Biochemist: The target is a bacterial DUF4404 domain-containing protein, and the binder is a nanobody.

Target sequence: MIQNTLNKIEERLKKTETVTEENRSELLNLVSELKGEIEELSKTHTEHAESITGFAAISTREATRQEKNPALLQLSIDGLAASVEGFETSHPTLVGVVNRICSMLANLGI

Starting nanobody: DVQLQESGGGLVQAGGSLRLSCAASGSISSFFSTGWWRQAPGKEREFVARITKDGTTTLADSVKGRFTISIDSAENTLALQMNRLKPEDTAVYYCFAVDRGLYWGQGTQVTVSS

Here is the predicted structure of the unmutated complex.
Amino acid sequence: MIQNTLNKIEERLKKTETVTEENRSELLNLVSELKGEIEELSKTHTEHAESITGFAAISTREATRQEKNPALLQLSIDGLAASVEGFETSHPTLVGVVNRICSMLANLGI
Amino acid sequence: DVQLQESGGGLVQAGGSLRLSCAASGSISSFFSTGWWRQAPGKEREFVARITKDGTTTLADSVKGRFTISIDSAENTLALQMNRLKPEDTAVYYCFAVDRGLYWGQGTQVTVSS
């Protein structure tokens, strides 16, 4: 189910009208990298991988919807950022990818 | 899992004040962020106030200058001081915490009569 959710995030980013082509391309690259990191994390930290994936889905949807709710977007991005707390040393690539996604999605919401 | 319980709601006259509290099962100062949303009858939940681990606060425009959010580390509680209350502030107020997940309290009713 994690990989299905990540695939749905990619499909949303490919179809949405609310992002520039530059941002679409960069976000798709980051999600592709996230898929690899989540696959590895899920072998040892399944619930964390599920939380990261869930918050990524919610925050992407809220960042790309036509009529945005900035406070709800911020709440979902907080959740995504919090979901990787504690992995800074053991999984630095994962944390870096997630933080970059958070920054890009926040900029989409203003 | 984080458990949250609001208190301090009630009935108050317009222009009055209330102080809401939210007790947490974990250390509230360690949360990534915590704060308040509210929901009036027939409306979607709306943001009220947020405080992050570093102490940065954000308030909705409709409550700026009237509401103050704070953490009491000694009591391990989140507080919302609500001054100059208006009938439009009538809602169920929910505290939330972001700490490896998103957690909500059960809500406390605030009713402001004109």

What is the site like?

Structural biologist: It is mostly helical, with hydrophobic residues such as Phe55, Ile58, Leu72 and Leu75, several alanines, and the acidic Asp78. Glu85 lies in a loop. Numbering runs sequentially along each chain and follows no antibody scheme. All structures and outcomes here are computed, and none has been checked by experiment.

Biochemist: What happens with Arg50 to Ile plus Lys53 to Gly, in the binder's CDR2?

Structural biologist: The starting nanobody cannot be placed reliably, so neither residue has contacts to report. The pair is predicted to be harmful. The mutant's placement is also uncertain, and neither mutation can be singled out.

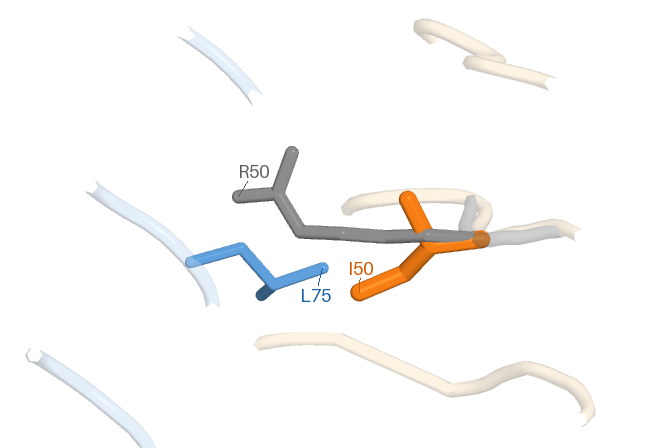
Arg50 to Ile near target Leu75, with the parent laid onto the mutant's pose; the old side chain is gray, the new one orange and target residues blue. Dashes in these pictures mark polar contacts in a single prediction; the discussion ignores those that don't recur across predictions.

Biochemist: And Val98 to Ser, in CDR3?

Structural biologist: Val98 has no dependable partners in the starting design. The mutant is expected to be a weaker binder. Serine is smaller and more polar, but no trustworthy structure links that to the result.

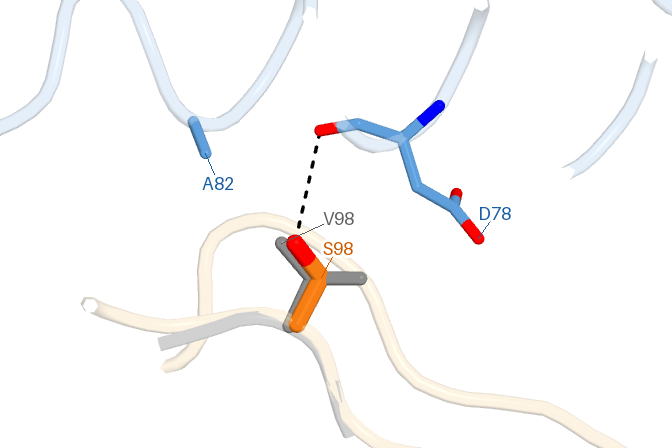
Val98 to Ser near target Asp78 and Ala82, with the parent laid onto the mutant's pose.

Biochemist: What about Arg50 to Asp alone?

Structural biologist: The arginine's contacts are again unknown, and reversing its charge is expected to hurt. The mutant has no settled position either, though a carboxylate could plausibly suit an acidic site poorly.

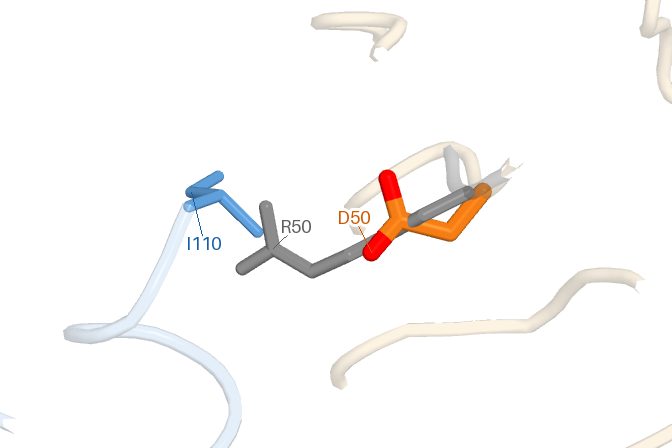
Arg50 to Asp near target Ile110, with the parent laid onto the mutant's pose.

Biochemist: How does Phe96 to Trp fare, in CDR3?

Structural biologist: What Phe96 touches is unclear at this stage. With the larger ring the nanobody is less likely to bind, by the model, and there are no reliable contacts to say why.

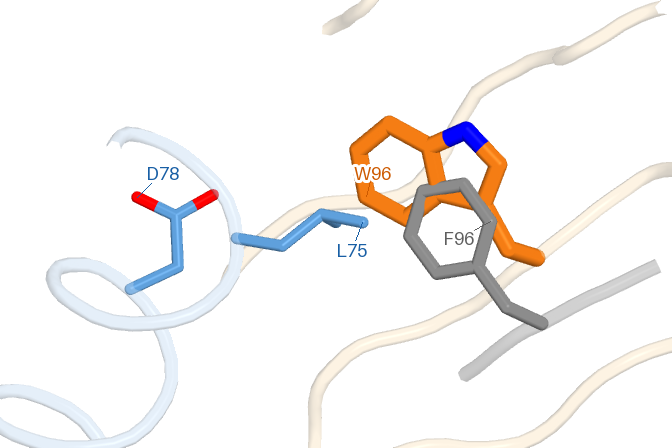
Phe96 to Trp near target Leu75 and Asp78.

Biochemist: And Ser33 to Ile, in CDR1?

Structural biologist: Ser33 likewise has no assignable partner. The mutation is predicted to weaken binding. It trades a small hydroxyl side chain for a branched hydrocarbon, but the placement stays too doubtful to explain the loss.

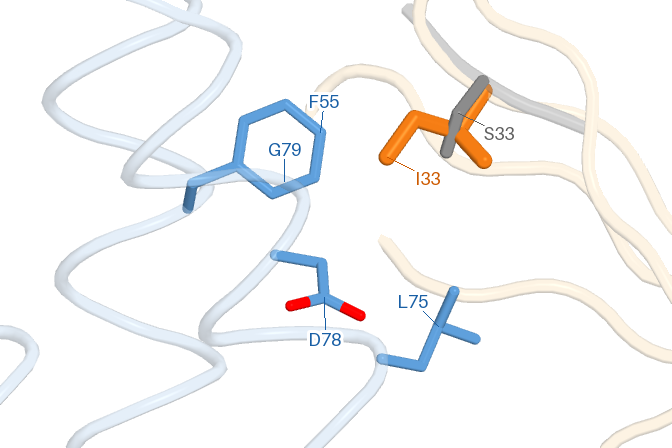
Ser33 to Ile near target Phe55, Leu75 and Asp78, with the parent laid onto the mutant's pose.

Biochemist: What about Arg50 to Phe together with Leu102 to Arg, in CDR3?

Structural biologist: Neither original residue has defined contacts. Together the mutations are expected to hurt, so the starting design remains the parent sequence. They move a positive charge from CDR2 to CDR3, but the complex is still unresolved and their effects cannot be separated.

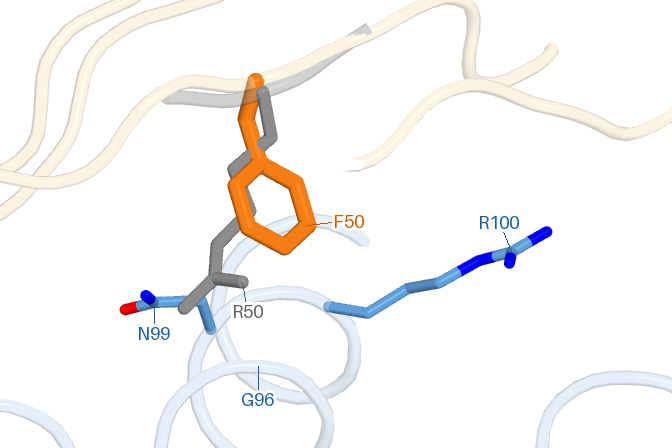
Arg50 to Phe near target Gly96, Asn99 and Arg100, with the parent laid onto the mutant's pose.

Biochemist: What does Thr34 to Ser do, in CDR1?

Structural biologist: Thr34 has no known partner on the target. This mutation is predicted to be helpful, and the mutant becomes the parent sequence. The nanobody can now be placed with confidence, yet Ser34 makes no consistent target contact. Losing the methyl group may act indirectly, perhaps by changing how the loop sits.

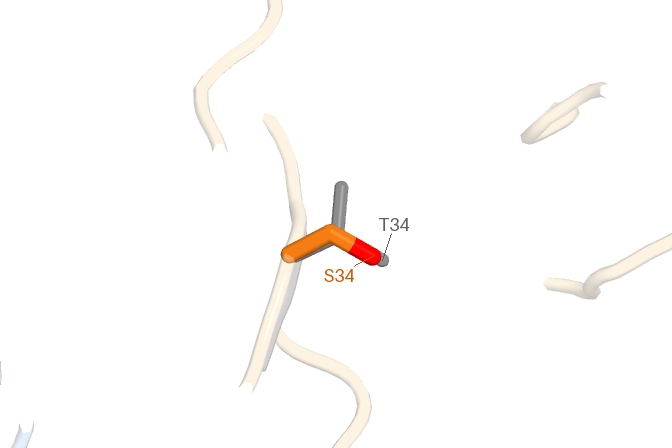
Thr34 to Ser, with no target residue close enough to draw.

Biochemist: And Gly101 to Asn, in CDR3?

Structural biologist: Gly101 just grazes target Phe55. The mutant is expected to be a stronger binder, and Asn101 is kept. It too only brushes Phe55, but other contacts shift. Binder Trp37 leaves target Leu75, binder Arg100 loses a hydrogen bond to the backbone of target Glu85, and binder Asp99 no longer sits close to that glutamate. Relief of the repulsion between the two acids may outweigh the losses.

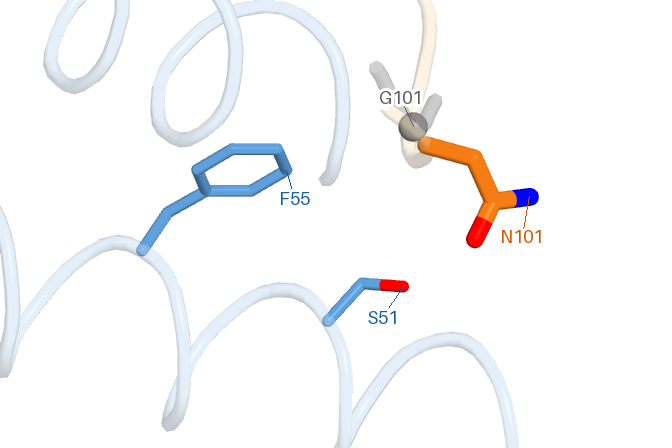
Gly101 to Asn near target Ser51 and Phe55.

Biochemist: What about Ile28 to Val, in CDR1?

Structural biologist: Ile28 has no persistent contact with the target. Shortening it is predicted to strengthen binding, so Val28 joins the parent sequence. Valine has no regular partner either, and the contacts don't explain the gain.

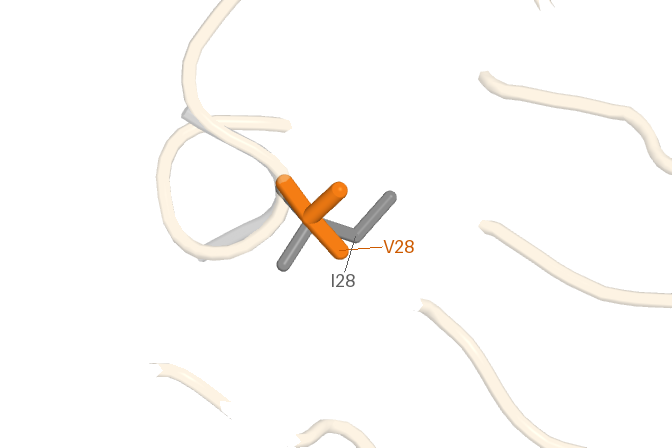
Ile28 to Val, with no target residue close enough to draw.

Biochemist: How about Lys53 to Arg?

Structural biologist: Lys53 forms a salt bridge with target Glu85. The swap is predicted to be harmless, with about the same result as the parent sequence, so lysine stays. Arginine makes the same bridge, which suggests that either positive group serves.

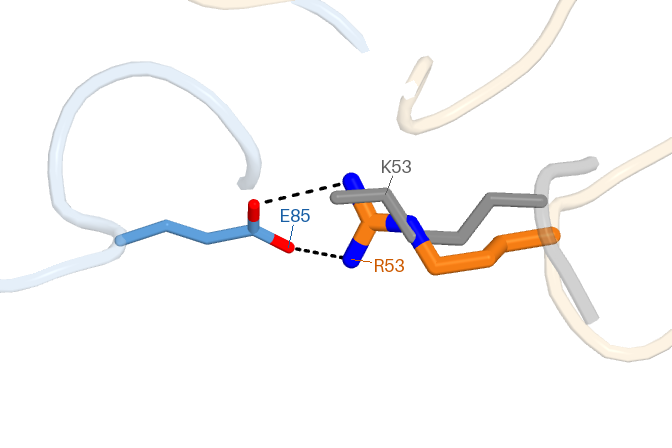
Lys53 to Arg beside target Glu85.

Biochemist: And Lys53 to Arg combined with Leu102 to Trp?

Structural biologist: Lys53 pairs with target Glu85, while Leu102 rests against target Leu75. This mutant is less likely to bind, by the model, and is dropped. The salt bridge survives, Trp102 reaches target Phe55, Ile58, Leu75 and Ser76, and binder Val98 gains contact with Leu75. Those additions don't explain the decline, and they show that touching more of the target need not improve a design.

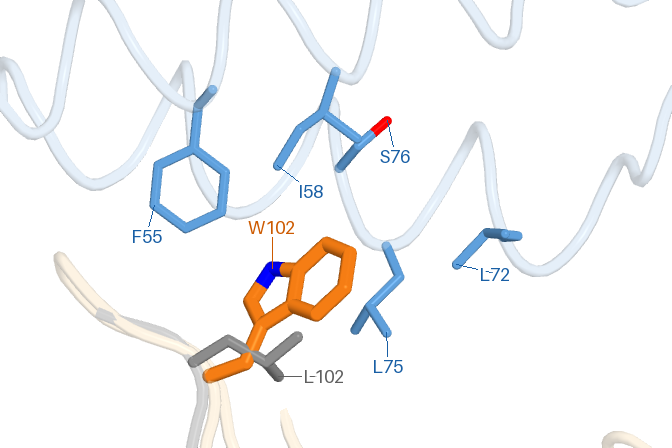
Leu102 to Trp among target Phe55, Ile58, Leu72, Leu75 and Ser76.

Biochemist: What about Asp99 to His combined with Leu102 to Trp, both in CDR3?

Structural biologist: Asp99 lightly brushes target Gly79 and Ala82, and Leu102 lies on target Leu75. This pair is expected to help, and both mutations enter the parent sequence. His99 has no stable target contact. Trp102 again covers target Phe55, Ile58, Leu75 and Ser76, now with a hydrogen bond to the Leu75 backbone. Binder Asn101 settles against target Phe55, while binder Arg100 loses its packing with target His48.

An indole offers both a broad hydrophobic face and an NH donor, and replacing Asp99 may let the loop use both. Removing a negative charge near an acidic site could also matter. Neither mutation appears alone, so the credit belongs to the pair.

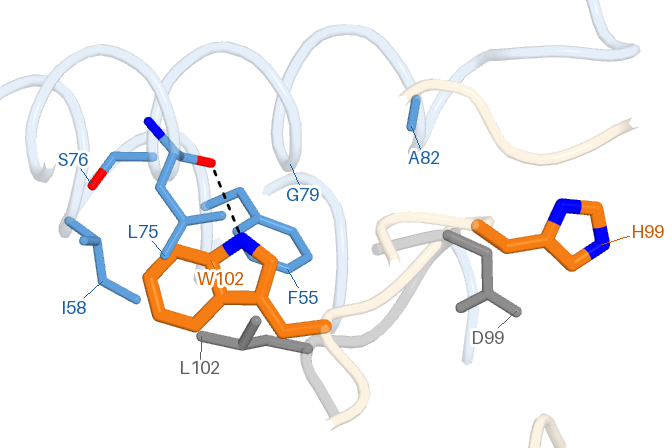
Leu102 to Trp and Asp99 to His, with target Phe55, Ile58, Leu75, Ser76, Gly79 and Ala82.

Biochemist: What happens with Asn101 to Gly in this background?

Structural biologist: Asn101 lies against target Phe55. Going back to glycine is predicted to be very harmful, and the nanobody's position becomes uncertain. Lost packing and a more flexible loop are plausible causes. An earlier parent sequence held a definite position with Gly101, so the dependence seems to vary with the surrounding residues.

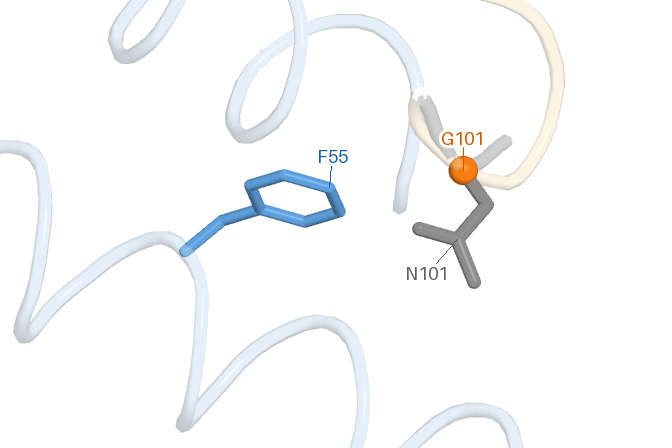
Asn101 to Gly near target Phe55, with the mutant laid onto the parent's pose.

Biochemist: And the binder's Arg100 to Tyr?

Structural biologist: This CDR3 arginine makes only glancing contacts with target His48, Ser51, Phe55, Ala82 and Ser83. The mutant is expected to be a much weaker binder and cannot be placed reliably. Such light contacts don't account for so large a loss, though the arginine's charge or flexibility may matter.

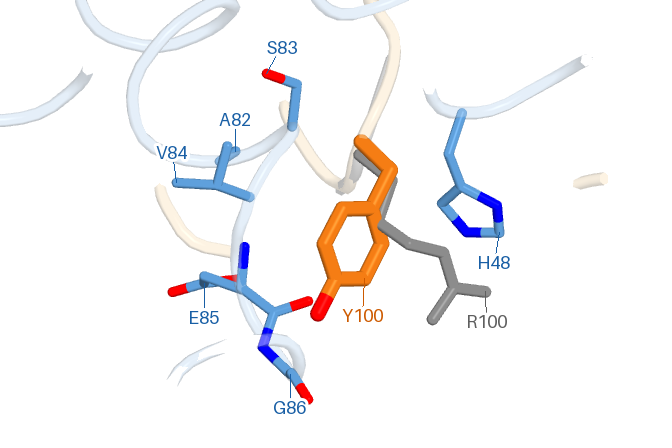
Arg100 to Tyr near target His48, Ala82, Ser83 and Glu85, with the mutant laid onto the parent's pose.

Biochemist: What does Val98 to Leu do?

Structural biologist: Val98 sits against target Asp78. Leucine is predicted to weaken binding sharply, and no dependable arrangement of the complex remains. The longer side chain may not fit the space that valine fills.

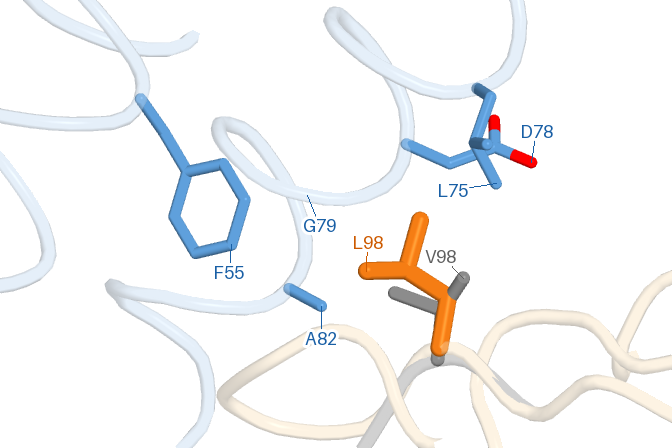
Val98 to Leu near target Phe55, Leu75, Asp78 and Ala82, with the mutant laid onto the parent's pose.

Biochemist: How about Phe32 to His, in CDR1?

Structural biologist: Phe32 spreads across target Asp78, Ala81, Ala82 and Glu85. With histidine the nanobody is far less likely to bind, by the model, and its placement becomes doubtful. The small alanines probably offer a flat, nonpolar patch that suits a phenyl ring better than a smaller, polar imidazole.

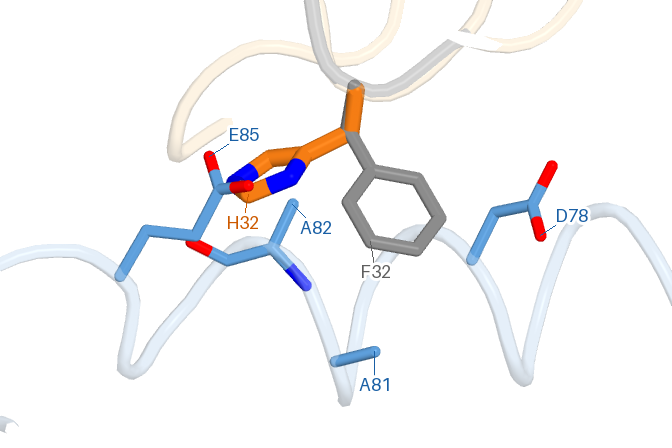
Phe32 to His near target Asp78, Ala81, Ala82 and Glu85, with the mutant laid onto the parent's pose.

Biochemist: And Val98 to Ile?

Structural biologist: In the parent sequence, valine still leans on target Asp78. Isoleucine is expected to hurt badly. It keeps that contact and adds target Leu75, so the contacts alone give no reason. With serine, leucine and isoleucine all faring worse, the position seems to need valine's particular size and shape.

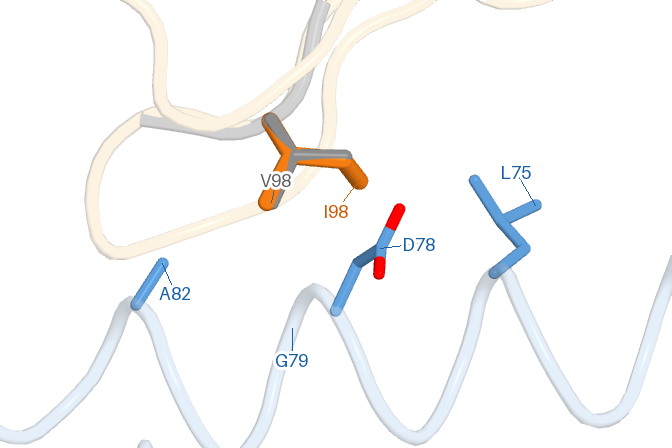
Val98 to Ile near target Leu75, Asp78, Gly79 and Ala82.

Biochemist: What about Lys53 to Asn?

Structural biologist: Lys53 holds the salt bridge to target Glu85. This mutation is predicted to weaken binding greatly. The shorter, neutral asparagine hardly reaches the glutamate. Since arginine alone is tolerated, a long, positively charged side chain is probably what counts.

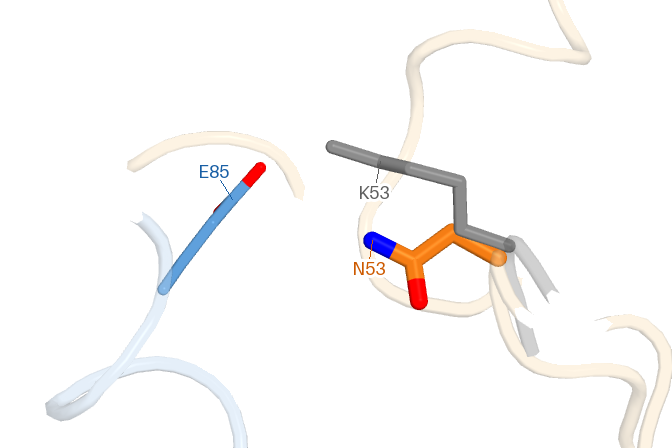
Lys53 to Asn near target Glu85, with the parent laid onto the mutant's pose.

Biochemist: Which design comes out best overall?

Structural biologist: The one carrying Ile28 to Val, Thr34 to Ser, Asp99 to His, Gly101 to Asn and Leu102 to Trp. It is expected to be a far stronger binder than the starting nanobody, and its interface is predicted with confidence.

Its sequence: DVQLQESGGGLVQAGGSLRLSCAASGSVSSFFSSGWWRQAPGKEREFVARITKDGTTTLADSVKGRFTISIDSAENTLALQMNRLKPEDTAVYYCFAVHRNWYWGQGTQVTVSS

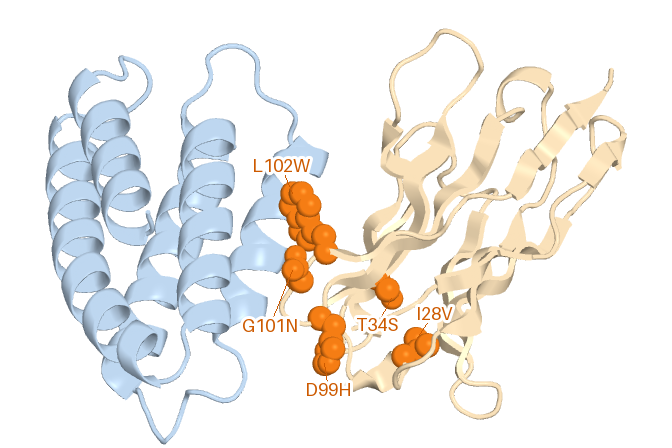
The whole final complex, with the target pale blue, the binder pale orange and the side chains that differ from the start as orange spheres.

Biochemist: So what does this target want from a binder?

Structural biologist: The predictions favor aromatic side chains over its hydrophobic helical surface. Binder Phe96, Trp102 and the framework's Trp104 gather around target Leu75, while binder Asn101 and Trp102 cover target Phe55. Also from the framework, Trp37 meets target Ala71 and Leu72, and Phe47 meets Ala71. Binder Phe32 supplies a nonpolar ring for target Ala81 and Ala82.

They also favor positive partners for the target's acids. Binder Arg50 lies against target Gln74 and forms a salt bridge with target Asp78, which also takes a hydrogen bond from binder Ser33. Lysine or arginine at binder position 53 pairs with target Glu85.

In CDR3, the preferred set is Val98, Arg100 and Asn101, with His99 and Trp102 taken together. In CDR1, Val28 and Ser34 are favored despite having no consistent target contact. The changes to avoid, by these predictions, are an acid at binder position 50, loss of the charge at 53, histidine at 32, isoleucine at 33, tryptophan at 96, tyrosine at 100, glycine at 101, and even one extra carbon at 98.